# Minibinder design against a Staphylococcus AraC effector-binding domain protein

The target is an AraC effector-binding domain-containing protein from Staphylococcus.

Target sequence: MNYRVEEKVSFIVSGYIREYASGQEAQENIYRFWLDFNEYNNGQYLMGLKNNQLDGLVGLCIPRQSGAMDYLIGVSVNKAINGCETIELPVTKYIVFDAVGKMPESIHRAMKEIHQQVLPKLDITLKNAPFFELYHSGDTEDDNYVTELWFPIE

The starting design is a 66-residue, two-helix minibinder: SSSAAKAALMFIIYYLISKEFYKELSELLKSGDLEKLEEVLEKLDKKVDEKYEEFLEKIEKAKEEQ

Modelled complex:
Amino acid sequence: MNYRVEEKVSFIVSGYIREYASGQEAQENIYRFWLDFNEYNNGQYLMGLKNNQLDGLVGLCIPRQSGAMDYLIGVSVNKAINGCETIELPVTKYIVFDAVGKMPESIHRAMKEIHQQVLPKLDITLKNAPFFELYHSGDTEDDNYVTELWFPIE
Amino acid sequence: SSSAAKAALMFIIYYLISKEFYKELSELLKSGDLEKLEEVLEKLDKKVDEKYEEFLEKIEKAKEEQ
């Protein structure tokens, strides 16, 4: 599996956020959040406002020490979008994986390979910090479509 | 489309379920017991698939009741 390490300066992501009291609540509701988001062409709107810090639509998982998890659907921007919530991501390194193919199978396959073959061979430590999916523009039904999976590392 | 919804659901399910197995996976990696490691990863994979299908069924049922 292909991966890269990227050192990112701090940047901001603006979009729509939902707060979940637990990982179980997030699992029960994240699909509905995406459907609601898509119903009003919010993706097209946000993509028209993004900068070049991240090239796509961001699904941002924000774990809390309490076990709660917030989720933000947004884009990287130079300036907070009026009417949106904005999260600042700190300076950190990320390990970035390419999930190739149609979703959700590409995601399942990539996560399996990450846990089975990549993480055991790498001497890296994942941070308990926001991590995300990055969805490029383009045809999601293309067998060569790439979703990026970004994990903060020490 | 619903592609991102399915992807996000799979992503978060896998992430959260995998945490239940981190201690056992870490121990098996240290010992080098590759057969047990593969067995545990298959259990993880099966649990992810079952949970994902469970949530999709709930979502489809909720749509029919609207």
């Amino acid at each position: 599996m292909n991966y890269r390490v990227e050192e990112k300066v701090s940047f901001i992501v603006s979009g729509y956020i939902r707060e979940y009291a637990s990982g179980q609540e997030a699992q029960e509701n994240i699909y509905r959040f995406w459907l609601d988001f898509n119903e009003y062409n919010n993706g097209q709107y946000l993509m028209g406002l993004k900068n070049n810090q991240l090239d796509g639509l961001v699904g941002l998982c924000i774990p809390r020490q309490s076990g709660a998890m917030d989720y933000l659907i947004g884009v990287s921007v130079n300036k907070a979008i009026n009417g949106c919530e904005t999260i600042e991501l700190p300076v950190t390194k990320y390990i970035v994986f390419d999930a190739v193919g149609k979703m959700p199978e590409s995601i399942h396959r990539a996560m399996k390979e990450i846990h089975q073959q990549v993480l055991p061979k790498l001497d890296i430590t994942l941070k308990n910090a926001p991590f995300f999916e990055l969805y490029h523009s383009g045809d999601t039904e293309d067998d060569n479509y790439v979703t990026e999976l970004w994990f903060p590392i020490e | 489309s619903s592609s991102a919804a399915k992807a996000a659901l799979m992503f978060i399910i896998y992430y959260l379920i995998s945490k239940e197995f981190y201690k056992e996976l870490s121990e098996l990696l240290k010992s080098g017991d590759l057969e047990k490691l593969e067995e545990v990863l298959e259990k993880l994979d099966k649990k992810v698939d079952e949970k994902y299908e469970e949530f999709l069924e709930k979502i489809e049922k909720a749509k029919e009741e609207q």

The site combines target helices, bearing Y31, W34, H108 and K112, with strands bearing F131, Y135 and F151. The binder's first helix lies across both, while its second meets the flanking helices. Every structure here is predicted, and every binding verdict is computed from those structures rather than measured.

Each candidate is made from, and compared with, the incumbent, the best design so far.

## 1. M10I/E42Q/D49A

The binding outlook for M10I/E42Q/D49A is likely neutral. Binder I10 keeps methionine's contacts with target I107 and H108. Binder Q42 gives up a salt bridge to target K112, and A49 a hydrogen bond to target H108, so those links appear dispensable in this combination. The starting design remains the incumbent.

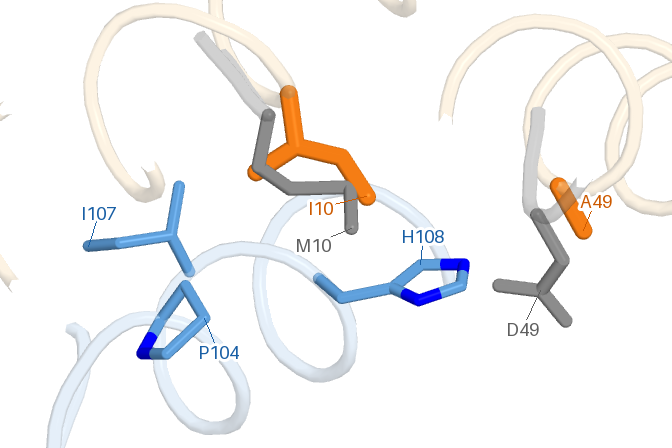
M10I and D49A beside target P104, I107 and H108, with old side chains gray, new ones orange and target residues blue. Here and below, any dashes link polar atoms that lie close in one sampled model; the discussion ignores those that don't recur across predictions.

## 2. K6V/A8W/D45Y

K6V/A8W/D45Y is predicted to be a far looser binder than the incumbent. Originally, binder K6 meets target P104, A8 rests against target W34, and D45 hydrogen-bonds to target H108. The candidate cannot be placed reliably. Tryptophan may crowd position 8, but no mutation is isolated.

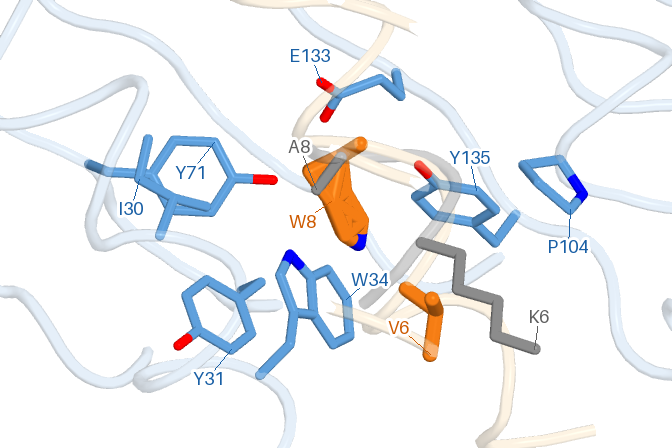
A8W and K6V with target I30, W34, Y71 and P104.

## 3. I59L

Under I59L, computed affinity falls sharply. Binder I59, on the second helix, touches target Y31, whereas leucine finds no lasting partner. Farther away, binder F11 loses target I107 and I12 loses target M69. Such a conservative swap may be tipping the modelled fit, though the contacts do not show why.

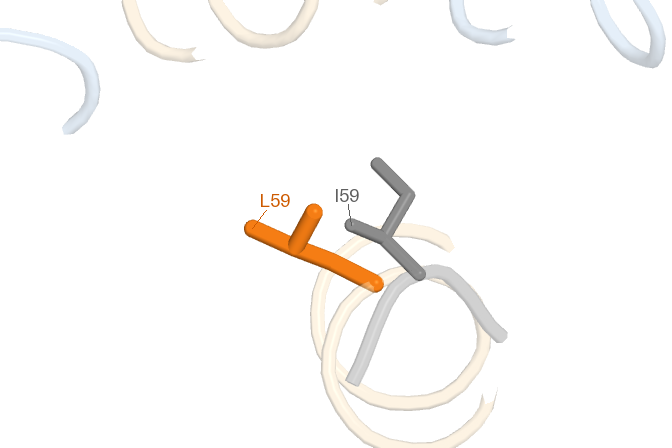
I59L, with the old binder laid onto the new pose and no target residue close enough to draw.

## 4. F11Y/L29I/D45E/Y52R

F11Y/L29I/D45E/Y52R renders the binder far less sticky in the prediction. Binder F11 normally occupies a largely hydrophobic pocket including target M111, F131, L149 and F151, while L29, D45 and Y52 meet target P120, H108 and P104, respectively. No dependable placement emerges. Burying a hydroxyl could be costly, but the other mutations may contribute.

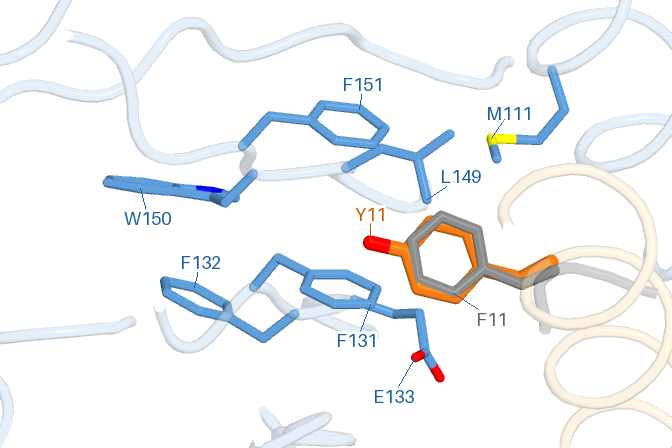
F11Y among target M111, F131, E133, L149 and F151.

## 5. K6L/L16Y/V48A

It would seem that K6L/L16Y/V48A leaves predicted affinity about where it was. Binder Y16 trades target Q27 for M69 and a hydrogen bond to the target G67 backbone. Binder L6 adds target Y31, and A48 drops a marginal contact. Losses elsewhere, including binder A8 against target W34, may offset the gains. The incumbent stays.

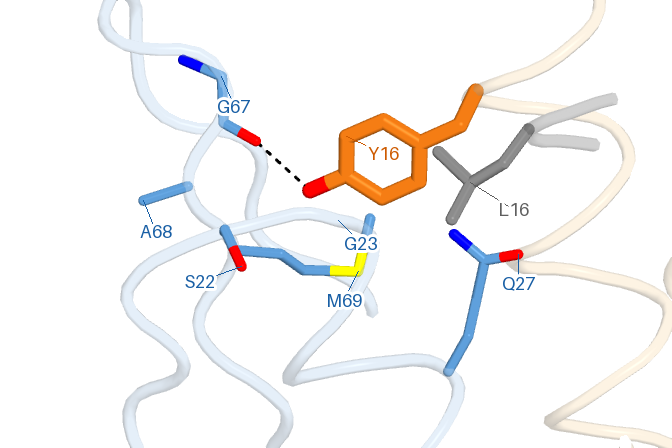
L16Y near target G23, Q27, G67 and M69.

## 6. M10L

For M10L, the binding outlook is likely neutral. Leucine keeps target H108 but loses I107, while binder Y15 gains a hydrogen bond to target N128. Together with M10I, this suggests that position 10 accepts several similarly sized hydrophobic side chains. Methionine is retained.

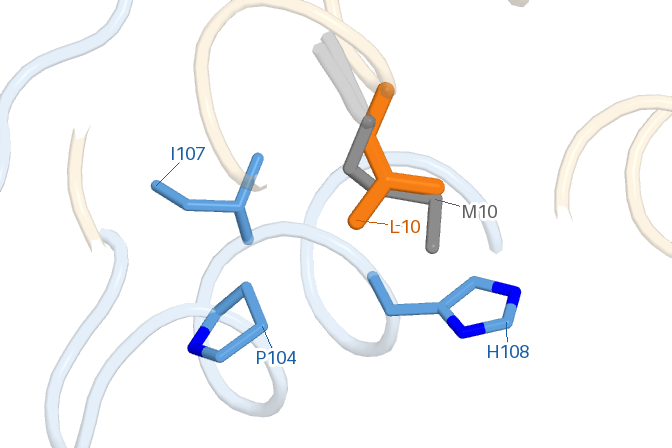
M10L beside target P104, I107 and H108.

## 7. A4G

With A4G, the modelled binder is far looser than the incumbent. Alanine's methyl group sits against target W34 and Y135, which glycine only grazes. The binder shifts, and its F11 and I12 lose target I107 and M69, respectively. That methyl plausibly helps seat the first helix against the aromatic rings.

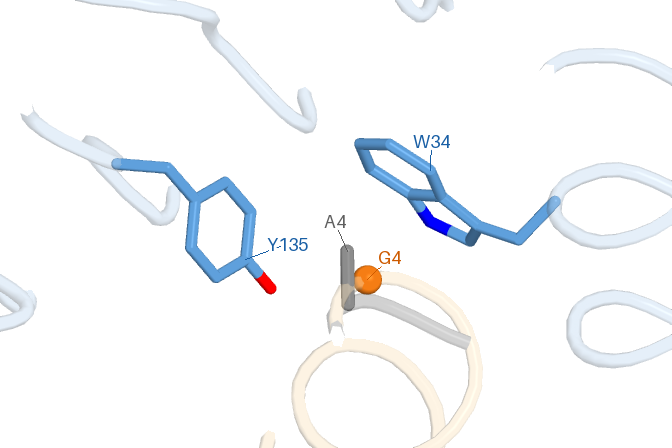
A4G beside target W34 and Y135.

## 8. F55E

Under F55E, predicted affinity moves upward. On the second helix, phenylalanine lies against target Q27 and E28; glutamate keeps only E28, and binder A8 gains target I30. Removing a bulky ring from this polar edge may let the first helix settle, although pairing two acids does not explain a gain. F55E becomes the incumbent.

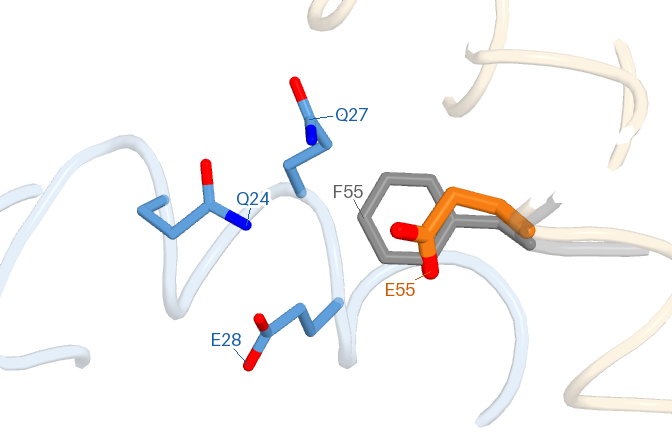
F55E near target Q24, Q27 and E28.

## 9. A5G

A5G makes the modelled binder no more or less sticky. Its contacts with target Y31 and W34 become faint, while the backbone of binder A4 gains a hydrogen bond to target Y135. This methyl appears less important than the one at position 4. The incumbent is unchanged.

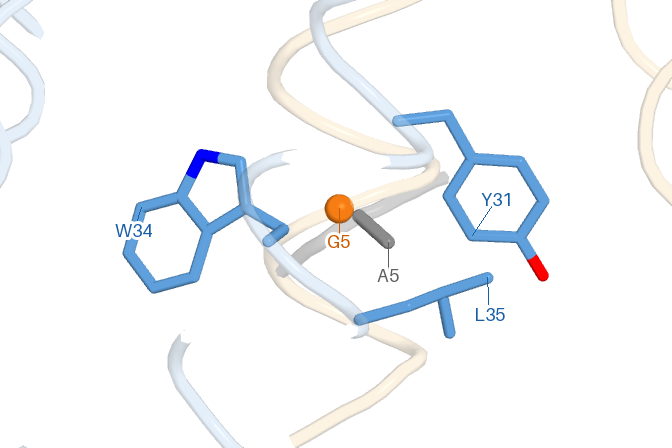
A5G beside target Y31, W34 and L35.

## 10. Y22F

Y22F seems to leave computed affinity about where it was. Tyrosine only brushes target H115, and phenylalanine has no consistent partner. Binder S18 also loses its hydrogen bond to target H115, apparently at little cost. Tyrosine stays.

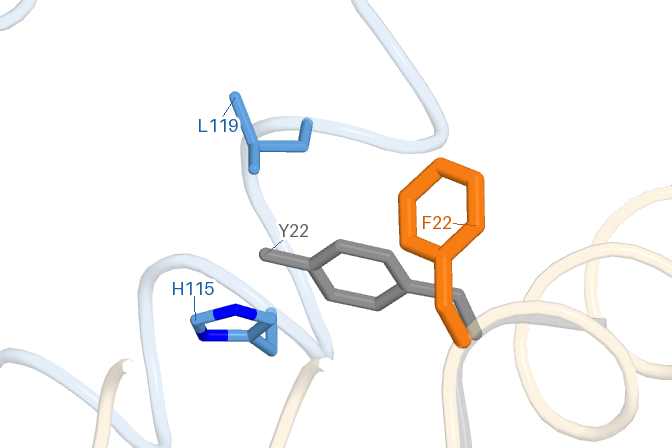
Y22F near target H115 and L119.

## 11. S3F/A7M/F11A/D45Q

The binding outlook for S3F/A7M/F11A/D45Q is likely negative, by a wide margin. Binder A11 retains only target E133 from phenylalanine's pocket. Positions 3 and 7 lose their hold around target M103, Q45 loses aspartate's links to target H108 and K112, and the binder moves. Removing the anchoring ring is a plausible cause, though untested alone.

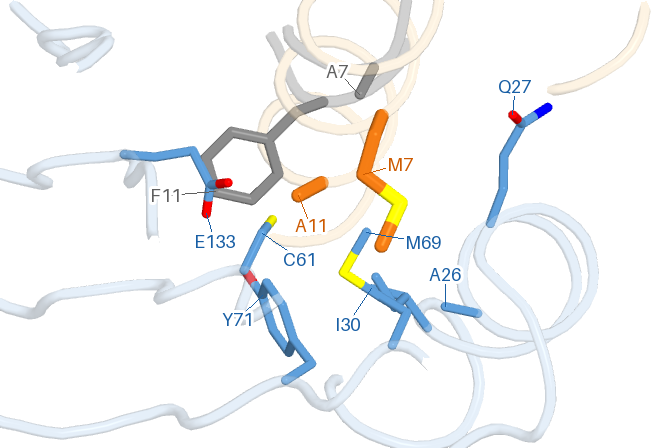
F11A and A7M with target I30, C61, Y71 and E133, the old binder laid onto the new pose.

## 12. K6H/A8R/S18A/K51Y

K6H/A8R/S18A/K51Y is expected to bind far more loosely than the incumbent. Beforehand, binder K6 touches target Y31 and P104, S18 hydrogen-bonds to target H115, and K51 meets target Q27. The candidate has no trustworthy docked position. Arginine may be too large and charged to replace binder A8 beside target I30 and W34.

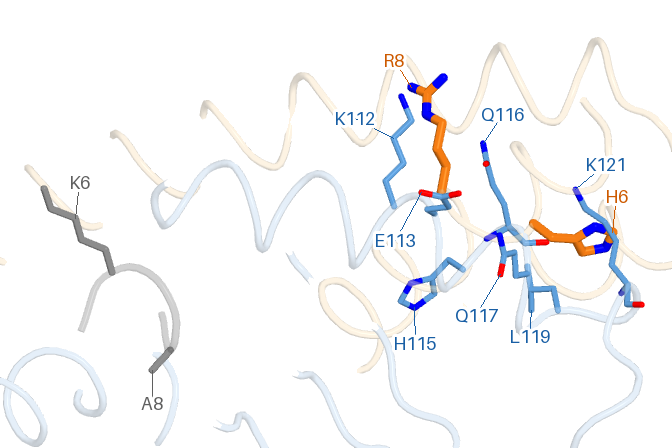
A8R and K6H, laid onto the earlier design's pose, with target K112, H115, Q116 and L119.

## 13. I59L

Under I59L, now on the F55E background, predicted affinity hardly moves. Leucine preserves isoleucine's contact with target Y31. The earlier collapse therefore seems to reflect the background or a fragile modelled fit, rather than a need for isoleucine. The incumbent keeps I59.

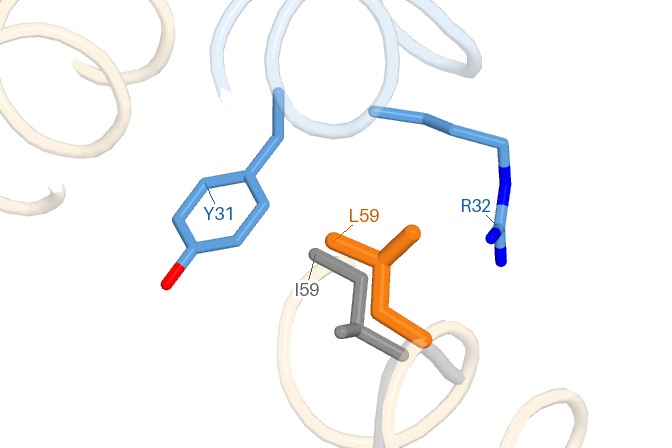
I59L beside target Y31 and R32.

## 14. Y14R/L16Q/D49E

Y14R/L16Q/D49E renders the modelled binder less sticky. Binder R14 keeps target M111 and K112 but loses H108 and H115, and binder D45 loses its hydrogen bond to target H108. Hydrogen bonds from binder Q16 to target Q27 and from E49 to target H108 do not compensate. Replacing a broad ring with a positive charge beside target K112 may contribute.

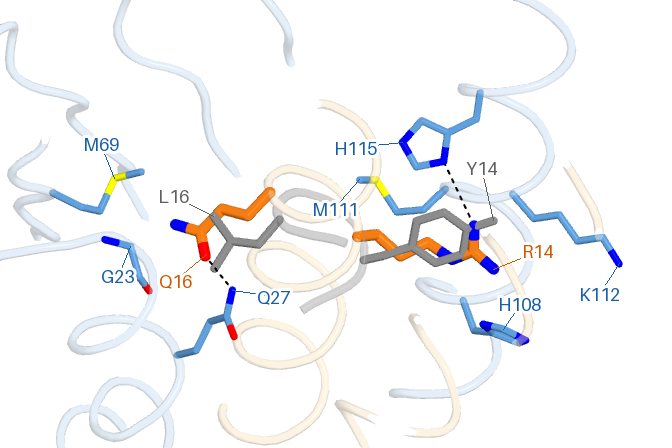
Y14R and L16Q with target Q27, H108, M111, K112 and H115.

## 15. K6A/A7Y/Y22W

It would seem that K6A/A7Y/Y22W leaves predicted affinity far lower. Binder A7 nestles among target M103, I107 and Y135, whereas tyrosine reaches only target P104. Binder A6 switches from target Y31 and P104 to L35, W22 finds target L126, and A4 loses target W34. Bulk at position 7 may be displacing the helix.

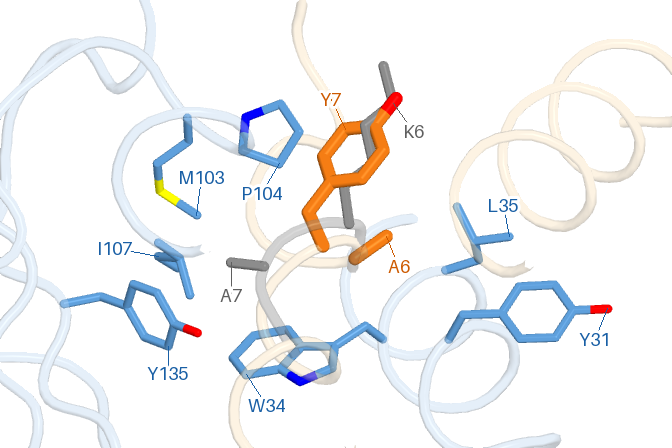
A7Y and K6A with target L35, M103, P104, I107 and Y135.

## 16. A4I/Y15F/L16F

The binding outlook for A4I/Y15F/L16F is likely positive. Binder I4 keeps target W34 and Y135 and adds T140. Binder F15 retains target F131, while F16 extends leucine's contacts with target G23 and Q27 to M69. Fuller hydrophobic packing plausibly helps, although the credit cannot be divided. This candidate becomes the incumbent.

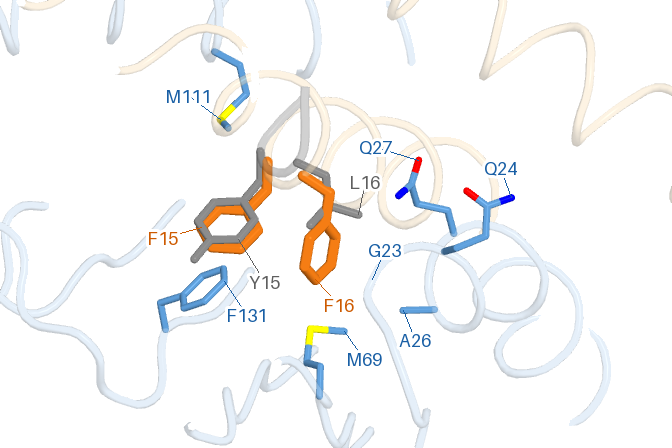
L16F and Y15F with target G23, Q27, M69 and F131.

## 17. S3N/A7G/L37H/L41A

S3N/A7G/L37H/L41A is predicted to be a tighter binder than the incumbent. Binder N3 hydrogen-bonds to target T140 as well as serine's partner E141, while G7 only skims alanine's former neighbors. Where leucine had no steady partner, binder H37 bonds to the backbone of target Q116, a residue A41 still touches.

Binder Y14 and Y22 gain hydrogen bonds to target Q116 and the L119 backbone, respectively. Smaller side chains may allow this closer polar fit, but none is tested separately. All four mutations carry forward.

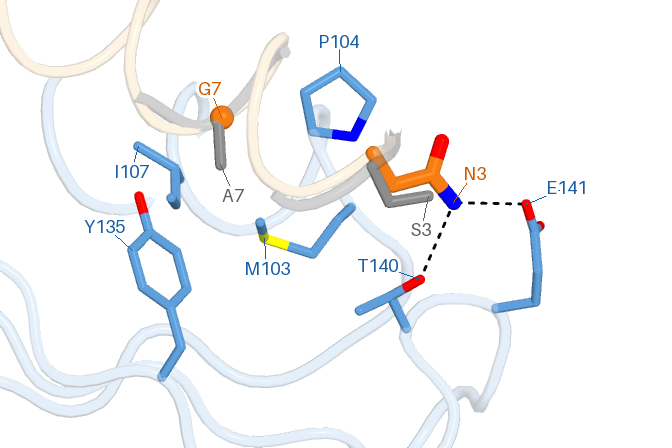
S3N and A7G with target M103, I107, Y135, T140 and E141.

## 18. K6I/A8L/F11Y/D45N

Under K6I/A8L/F11Y/D45N, computed affinity drops steeply. Binder L8 reaches beyond target W34 to I30, Y71 and E133, and Y11 adds a hydrogen bond to the target W150 backbone. However, binder I6 loses target Y31, N45 forfeits the salt bridge to target K112, and N3 and I4 both lose target T140. The added contacts may reflect crowding. The incumbent stands.

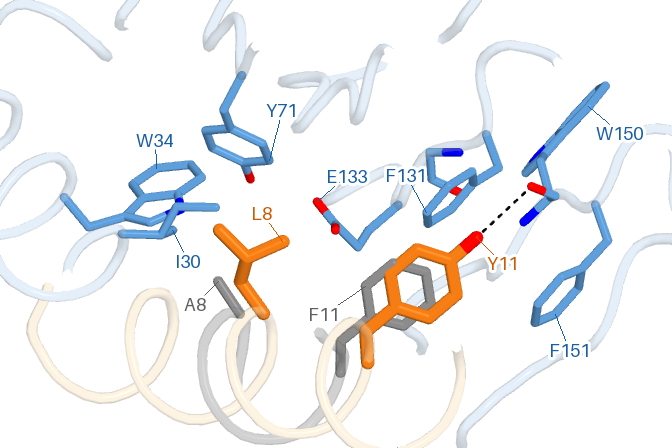
F11Y and A8L with target W34, Y71, F131, E133 and W150.

## The resulting design

Candidate 17 is the overall best, carrying S3N/A4I/A7G/Y15F/L16F/L37H/L41A/F55E. It is predicted to bind far better than the starting design, with a confidently modelled interface.

Final sequence: SSNIAKGALMFIIYFFISKEFYKELSELLKSGDLEKHEEVAEKLDKKVDEKYEEELEKIEKAKEEQ

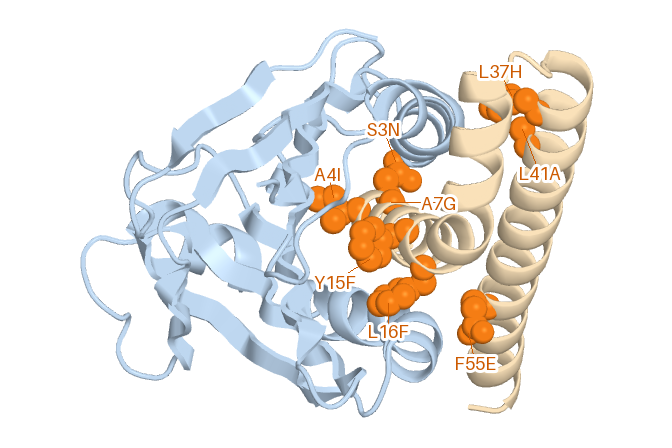
The final complex, with the target pale blue, the binder pale orange and side chains that differ from the start as orange spheres.

## What this target wants

The predictions favor a first helix with a hydrophobic core. Binder F11 fills the pocket around target M111, F131, L149 and F151, with F15 alongside and F16 reaching target M69. Binder Y14 spans target H108 to H115. Position 4 appears to need a nonpolar side chain against target W34 and Y135, while positions 7 and 8 favor small residues.

Polar contacts frame that core: binder N3 with target T140 and E141, Y22 and H37 with target backbone, and D45 with target K112. Glutamate outperforms phenylalanine at binder position 55 despite neighboring target E28. Binder positions 5 and 10 tolerate the modest changes tried.

The predictions argue against glycine at position 4, bulk at 7 or 8, and replacing F11, Y14 or D45. Only the glycine warning rests on an isolated mutation; the others come from combinations and are less certain.